Mutating a minibinder against CLP11

The starting design is a 63-residue minibinder with three helices, modelled against CLP11 from the hammerhead shark Sphyrna zygaena.

Target sequence: MEKLSKNITDVMNTISRKLESLPRPKYRNRPCPDDWTFFNGSCYIFSAMKASWSDSQKYCSIQQAHLLVINTIEEQYFIAMKGKAKEFWFGLHDRDTENKWEWVDGTDYEATTKFWAPGEPNNANSGEDCAHTNGSGRWNDNNCSKDLFFICEQEARSA

Starting design: SPEEEEDFRIFKIVFPNREAVLRMLQVLLGQADRIQANPGKFSESDIEFIEENLRAAARFLRQ

A model of the two together, with the target as the first chain:
Amino acid sequence: MEKLSKNITDVMNTISRKLESLPRPKYRNRPCPDDWTFFNGSCYIFSAMKASWSDSQKYCSIQQAHLLVINTIEEQYFIAMKGKAKEFWFGLHDRDTENKWEWVDGTDYEATTKFWAPGEPNNANSGEDCAHTNGSGRWNDNNCSKDLFFICEQEARSA
Amino acid sequence: SPEEEEDFRIFKIVFPNREAVLRMLQVLLGQADRIQANPGKFSESDIEFIEENLRAAARFLRQ
Repeated sequence: MEKLSKNITDVMNTISRKLESLPRPKYRNRPCPDDWTFFNGSCYIFSAMKASWSDSQKYCSIQQAHLLVINTIEEQYFIAMKGKAKEFWFGLHDRDTENKWEWVDGTDYEATTKFWAPGEPNNANSGEDCAHTNGSGRWNDNNCSKDLFFICEQEARSA
Repeated sequence: SPEEEEDFRIFKIVFPNREAVLRMLQVLLGQADRIQANPGKFSESDIEFIEENLRAAARFLRQ
């Protein structure tokens, strides 16, 4: 109890100092397109429109991006924060081989940390399934033809 | 305001406990450090997002 209380005080002081010290930038040398978010070497856009998984992938490709690939715990937490309890398609699917989940960029699914919601993927729908975030930012599977918001990702350009 | 209360309700859905908030806070502070080191790489929207969530984390931890 005492150790926890002291730790909270230190954390609160750190938050306060950071809030007071964050800059008001006047110059831009942005590694991302306008309206895209820069995080940890990548650029992200959360769509304002809904589309099927396939159409979402096409929209990302037009922007020279791809549907989001979640590589790390930090990225998952960031996406969950930014998503504000909305549901978004991202770049994970089992469309090519049932029950074999694949990232759109070829990242090895078995080698990545998974953030499925409890009980997911449920595989209740035979056929094509695609992954989306739920309200908590964790993962559900759904029919790929459903219209949902989506997240595109691209590598940020070098400063 | 009603929007601030809705945003905090959503925050608690995503980060429902102290451990989750503290882990999320590491991500926030890391990004804040990157912004301070090179602010020209970040938009006002990027910075405001960090500030909003830092305030939400502080609010959560005060209760």

The binder's second and third helices lie along the target's N-terminal helix, from Ile8 to Leu22. They also reach a patch formed by target Phe39, Tyr77, Phe78 and Met81, while the first helix sits near target Ala80 and Lys84. All structures and outcomes here are computed: a structure prediction model judges each interface, and no assay is involved. Each variant is made from, and compared with, the best design so far, called the reference. Mutations are always in the binder.

The first variant is Gln36Ala/Phe49Met. Gln36 hydrogen-bonds to target Lys18 and Ser21, and Phe49 rests on target Phe78, Met81 and Lys82. Predicted affinity is about the same, so the reference stays. Ala36 only grazes target Pro23, while Met49 keeps Phe78 and Lys82. The glutamine's hydrogen bonds seem dispensable, and methionine may be a fair substitute for the ring.

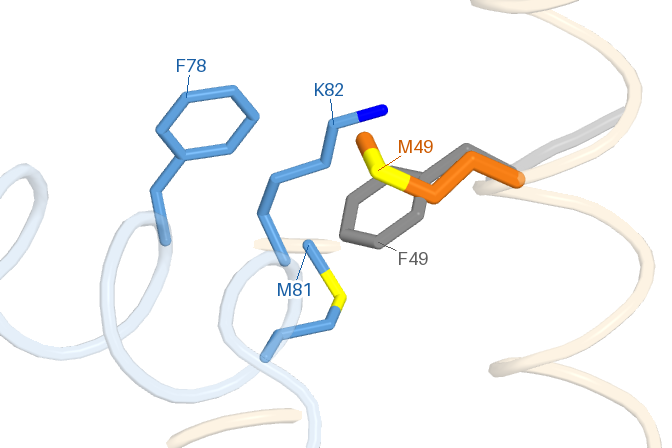
Phe49Met beside target Phe78, Met81 and Lys82, with the old side chain gray, the new one orange and target residues blue. Throughout, dashed lines are the polar contacts of just the one model drawn; the text counts only contacts that most of the models share.

Val14Ile/Arg18Asp changes a valine that lies against target Ala80 and an arginine that brushes target Ile8. Modelled binding hardly moves, and neither mutation is kept. Ile14 adds target Ser136, and Asp18 has no lasting contact. Position 14 appears to have room for an extra methyl group without clearly profiting from it.

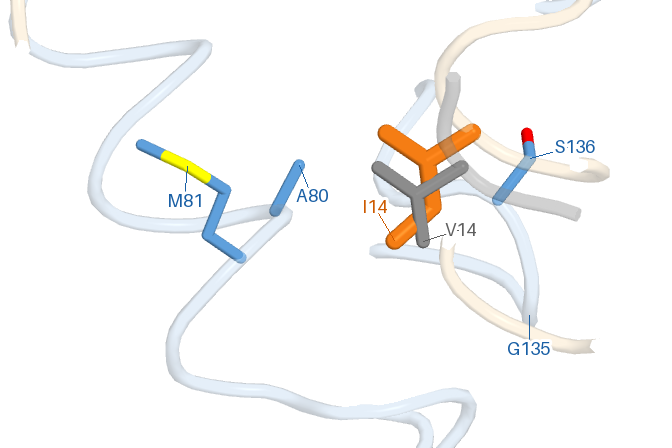
Val14Ile with target Ala80, Met81, Gly135 and Ser136.

Gln36Met/Lys41Gly replaces the glutamine bonded to target Lys18 and Ser21, along with a loop lysine lying on target Pro31 and Phe38. The pair is predicted to impair binding and is dropped. The model cannot place this variant reliably, so its contacts offer no explanation. Glycine might loosen the loop, but that is conjecture.

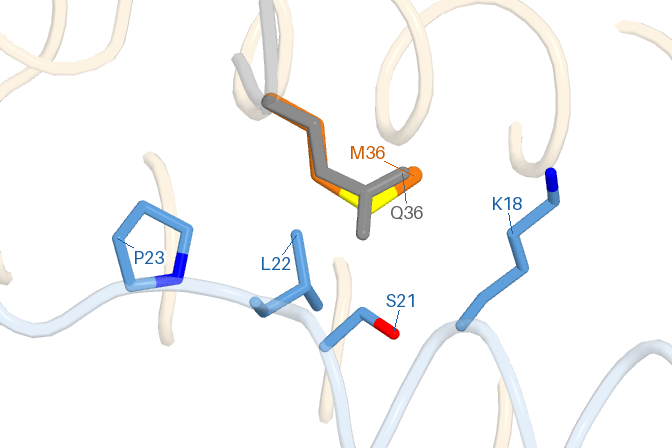
Gln36Met near target Lys18, Ser21, Leu22 and Pro23.

Ile13Lys acts alone on a first-helix residue that only skims target Gly135 and Ser136. Predicted affinity is much higher, and this becomes the reference. Lys13 settles against Gly135. Farther away, binder Arg18 gains a hydrogen bond to target Ser5, and binder Leu22 meets target Leu4 and Asn7. Lysine probably suits this exposed, polar edge better than isoleucine, though the distant changes suggest that a shift in the whole pose contributes.

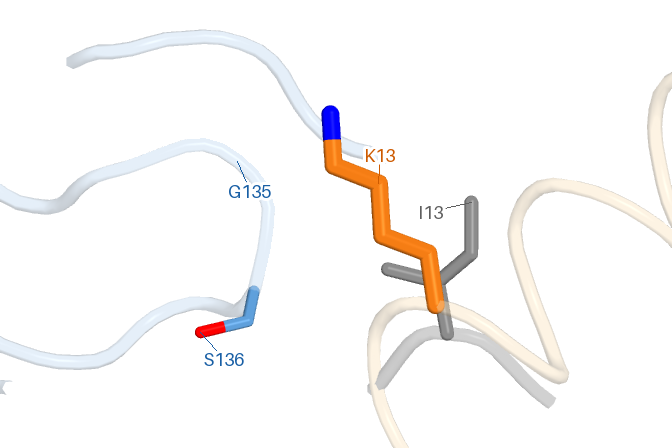
Ile13Lys next to target Gly135 and Ser136.

In Phe15Tyr/Asp33Asn, the original phenylalanine sits on target Tyr77 and Met81, and the aspartate forms a salt bridge with target Lys18. The model predicts much weaker binding, and the variant is discarded. Tyr15 keeps both partners and adds a hydrogen bond to the Tyr77 backbone, while Asn33 hydrogen-bonds to Lys18. Losing the charge pair may be costly, or the hydroxyl may fit poorly in a hydrophobic spot.

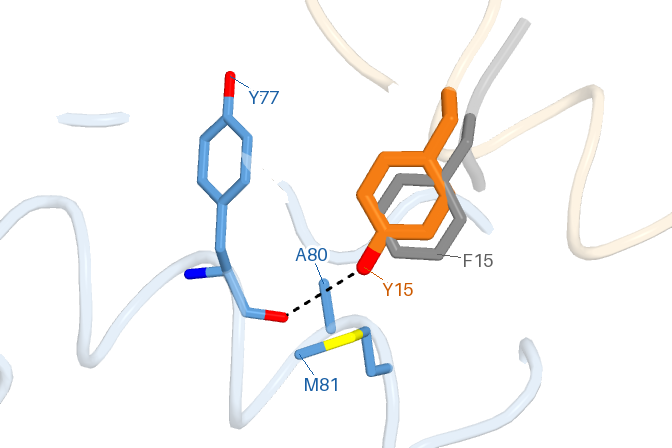
Phe15Tyr against target Tyr77, Ala80 and Met81.

Next comes Pro39Ala/Glu44Gln. Binder Pro39 touches target Pro23, and Glu44 lies just within reach of target Arg24 and Pro25. Predicted affinity falls sharply, leaving the reference in place. Both new residues make only glancing contact with this target loop. Proline may hold the binder's own loop in shape, and an acid may be useful near Arg24, but the two effects cannot be separated.

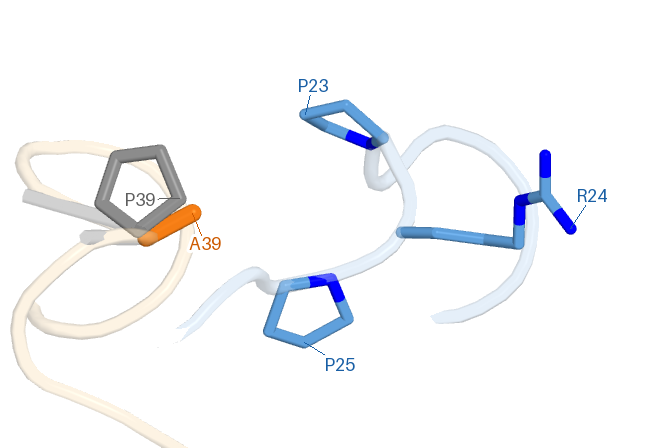
Pro39Ala facing target Pro23, Arg24 and Pro25.

Ile35Leu/Phe42Tyr alters residues that contact target Leu22 and Phe38, respectively. This combination is predicted to impair binding and is set aside. Leu35 stays on Leu22, but Tyr42 leaves Phe38 for target Leu22 and Pro25, hydrogen-bonding to the backbone of target Pro23. Binder Pro39 and Lys41 each lose a contact, so the loop may have rearranged unfavorably.

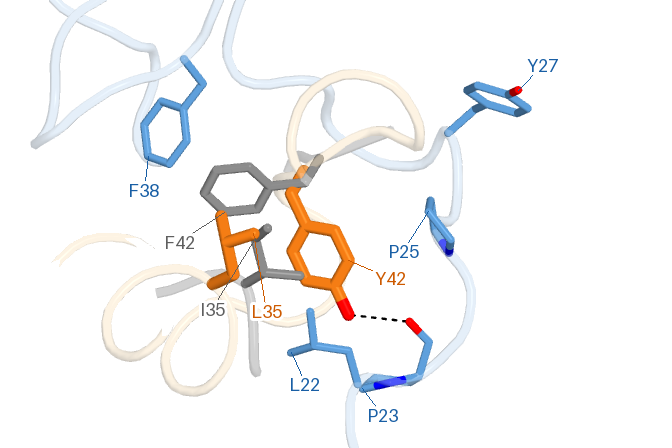
Phe42Tyr and Ile35Leu among target Leu22, Pro23, Pro25, Tyr27 and Phe38.

Met24His changes a second-helix residue lying across target Tyr77 and Met81. Computed affinity is far lower, and methionine is retained. His24 holds Tyr77 but loses Met81, and neighboring contacts shift. A rigid, polar ring is probably a poor replacement for a flexible chain that can mold itself to this hydrophobic surface.

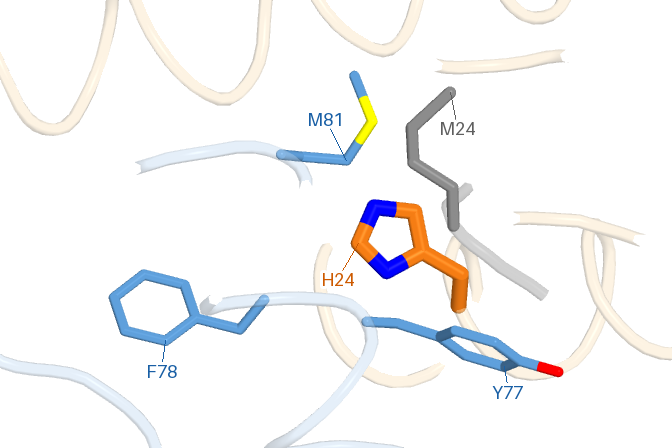
Met24His with target Tyr77, Phe78 and Met81.

Phe15Val/Ile47Trp replaces the ring on target Tyr77 and Met81 and an isoleucine on target Leu22 and Pro25. The prediction is a large loss of binding, so the reference stands. Val15 no longer reaches the target consistently, while Trp47 spreads onto target Leu19 and Arg24 as well. The vacated patch is a plausible cause, although tryptophan could also be too bulky.

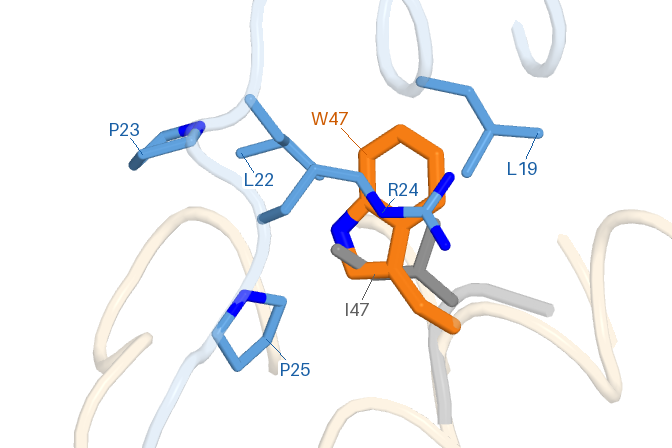
Ile47Trp beside target Leu19, Leu22, Pro23, Arg24 and Pro25.

For Leu29Asp/Lys41Val, the starting contacts are target Thr14, Ile15 and Lys18 for the leucine, and target Pro31 and Phe38 for the lysine. Predicted affinity is lower, and the pair is not adopted. Asp29 forms a salt bridge with Lys18 and still touches Ile15, while Val41 keeps the lysine's partners. Placing a charge against Ile15 may cost more than the bridge returns, or valine may suit the loop poorly.

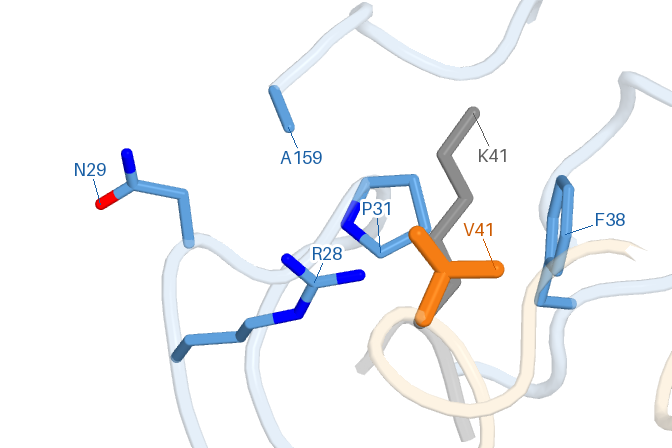
Lys41Val near target Arg28, Asn29, Pro31, Phe38 and Ala159.

Leu25Gly removes a side chain nestled among Ile8, Val11, Met12 and Ile15 of the target's N-terminal helix. It is predicted to impair binding severely and is rejected. Gly25 makes no stable contact, and binder Arg18 loses its hold on target Leu4 and Ser5. The mutation probably leaves a hydrophobic cavity, and glycine may also destabilize the binder's helix.

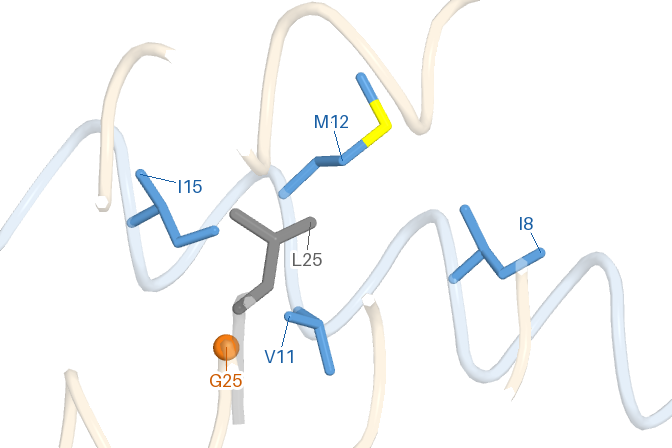
Leu25Gly opposite target Ile8, Val11, Met12 and Ile15.

Ile10Thr/Phe42Tyr pairs a change at the isoleucine on target Lys84 and Ala85 with another try at the ring on target Phe38. The variant is predicted to improve binding and becomes the reference, carrying Lys13 with it. Thr10 keeps the isoleucine's partners, Tyr42 stays on Phe38 this time, and binder Val27 gains target Tyr77. These modest changes do not clearly explain the gain. Since Phe42Tyr also appears in a variant with lower predicted affinity, its companion mutation seems to matter.

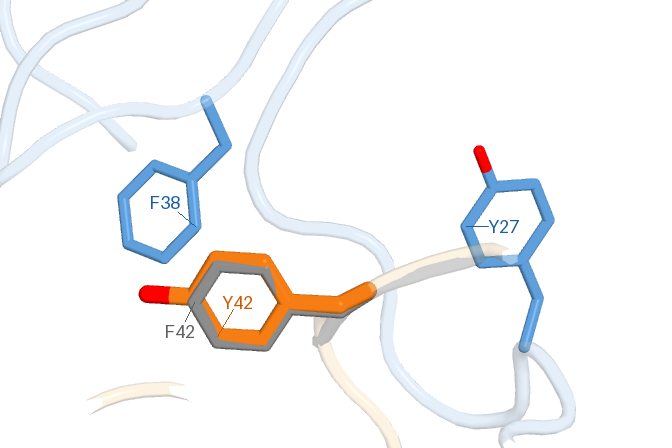
Phe42Tyr with target Tyr27 and Phe38.

Tyr42Leu then changes only that residue, which rests on target Phe38. Modelled affinity drops steeply, so tyrosine stays. Leu42 loses Phe38 and merely grazes target Pro25 and Arg30. An aromatic ring, whether phenylalanine or tyrosine, seems to support this loop in a way that leucine cannot.

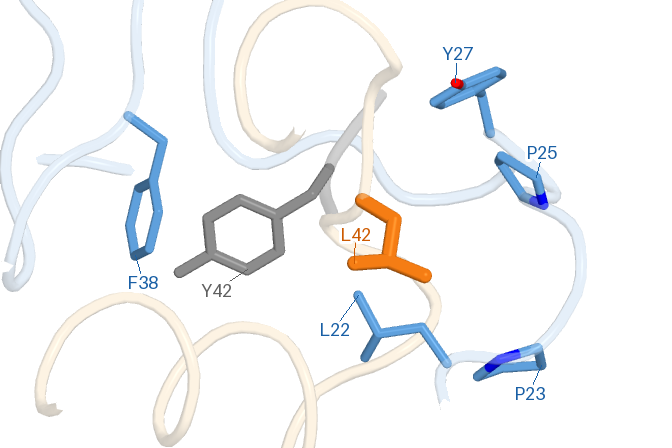
Tyr42Leu among target Leu22, Pro23, Pro25, Tyr27 and Phe38.

Val27Ile adds a methyl group to a residue surrounded by target Phe39, Glu74, Tyr77 and Met81. Predicted binding is much weaker, and the valine remains. Ile27 loses Met81 while keeping the other partners. The site is probably tight enough that even a little extra bulk pushes the surfaces apart.

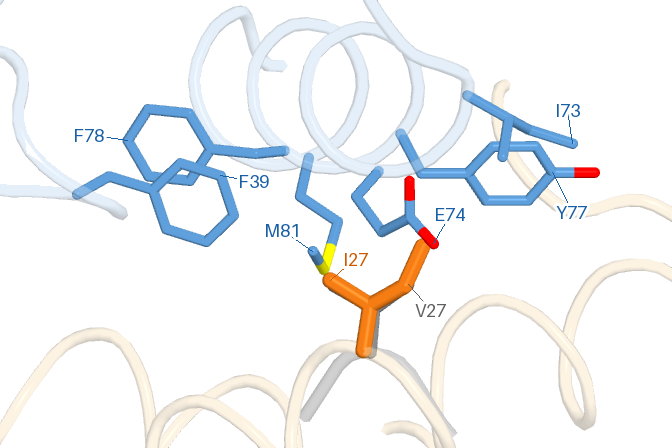
Val27Ile surrounded by target Phe39, Ile73, Glu74, Tyr77, Phe78 and Met81.

In Gln31Met/Leu54Tyr, the glutamine lies on target Phe39 and hydrogen-bonds to the backbone of target Phe38, while the leucine contacts target Met12 and Ile15. Predicted affinity rises greatly, making this the new reference. Met31 gives up the hydrogen bond and lies against Phe39 and target Glu74. Tyr54 keeps the leucine's partners and hydrogen-bonds to the Met12 backbone. Binder Thr10, Phe11 and Val14 also close onto target Met81. Better hydrophobic coverage and an anchored tyrosine could both help, but neither mutation is tested alone.

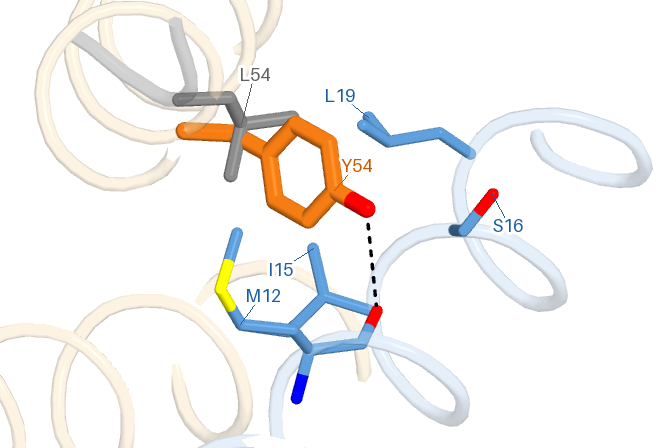
Leu54Tyr along target Met12, Ile15, Ser16 and Leu19.

Asp7Ile/Ile47Ala replaces an aspartate salt-bridged to target Lys84 and an isoleucine resting on target Leu22, Arg24 and Pro25. Together they are predicted to impair binding, and both are dropped. Ile7 only brushes target Met81, and Ala47 hardly reaches Leu22. The lost charge pair, the lost hydrophobic contact, or both could be responsible.

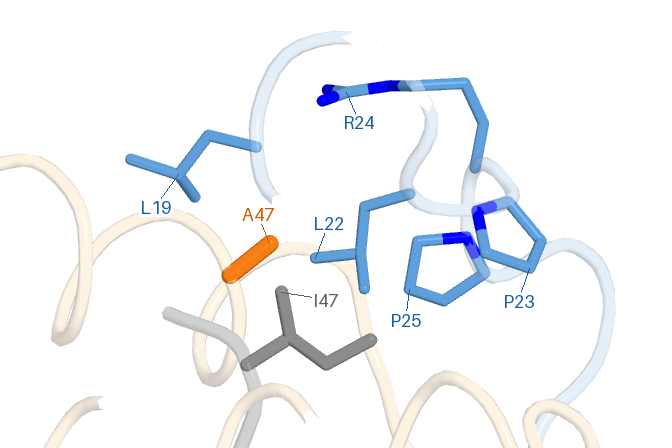
Ile47Ala facing target Leu19, Leu22, Pro23, Arg24 and Pro25.

Leu29Thr shortens a side chain that now touches target Thr14 and Ile15. Predicted affinity is essentially unchanged, and the reference keeps leucine. Thr29 contacts target Lys18 instead. Tyr54 loses its backbone hydrogen bond, while binder Leu25 and Phe49 gain contacts. Position 29 seems to tolerate a small, uncharged polar residue, perhaps because the surrounding contacts compensate.

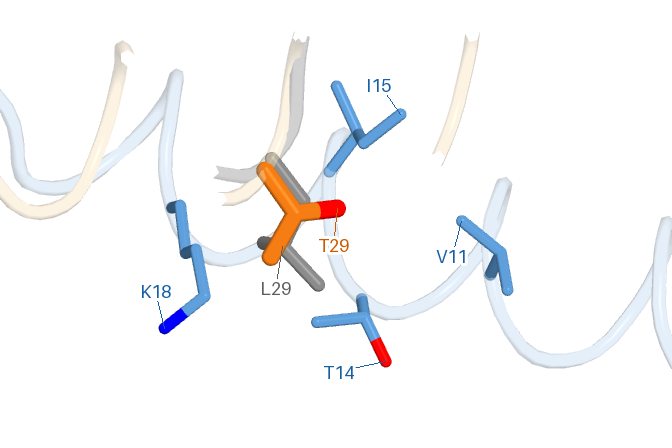
Leu29Thr near target Val11, Thr14, Ile15 and Lys18.

Ile50Ser/Glu51Asp shortens two neighbors on target Leu19, of which Glu51 also forms a salt bridge with target Arg24. The variant is predicted to impair binding strongly and is discarded. Both new residues scarcely reach Leu19, the bridge disappears, and the first helix loses contacts with target Met81. Side-chain reach probably matters here, since aspartate preserves the charge but not the interaction.

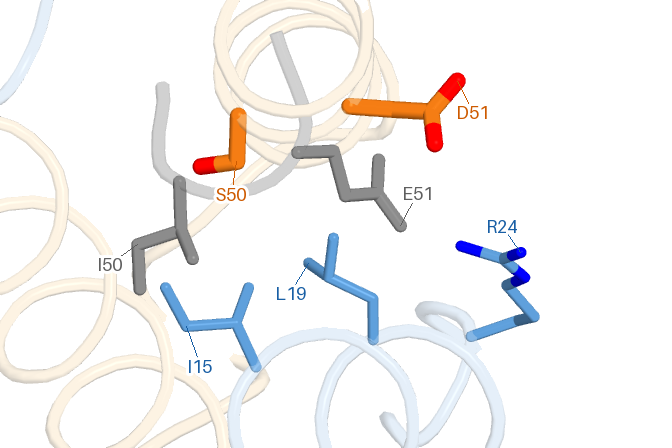
Glu51Asp and Ile50Ser with target Ile15, Leu19 and Arg24.

The best design overall carries Ile10Thr/Ile13Lys/Gln31Met/Phe42Tyr/Leu54Tyr. Its interface is modelled with confidence, and its predicted affinity is far higher than that of the starting design.

Final design: SPEEEEDFRTFKKVFPNREAVLRMLQVLLGMADRIQANPGKYSESDIEFIEENYRAAARFLRQ

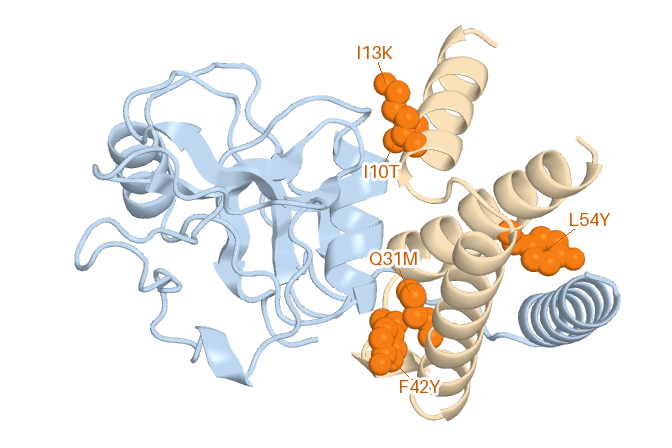
The whole final complex, with the target pale blue, the binder pale orange and the side chains that differ from the start as orange spheres.

For this target, the predictions favor close hydrophobic contact on two surfaces. Along the target's N-terminal helix, binder Leu25 and Tyr54 cover Met12 and Ile15, while Ile47 and Ile50 cover Leu22 and Leu19. On the patch around target Phe39, Tyr77 and Met81, the favored binder residues are phenylalanine at 15, methionine at 24 and nothing larger than valine at 27. The best design also has methionine at 31, although its benefit, like that of Tyr54, is seen only with the two together.

At the edges, the predictions favor lysine over isoleucine at binder position 13 and an aromatic ring at 42, even though Tyr42 makes no clear target contact in the final model. They also support keeping binder Asp7, Asp33 and Glu51 opposite target Lys84, Lys18 and Arg24, on evidence from paired mutations only. Binder positions 14, 29, 36 and 49 appear to allow some substitution. The changes to avoid are stripping the side chain from 25, placing a polar ring at 24, crowding 27 and shortening the third-helix residues that reach the target. A new hydrogen bond or salt bridge does not by itself ensure higher predicted affinity.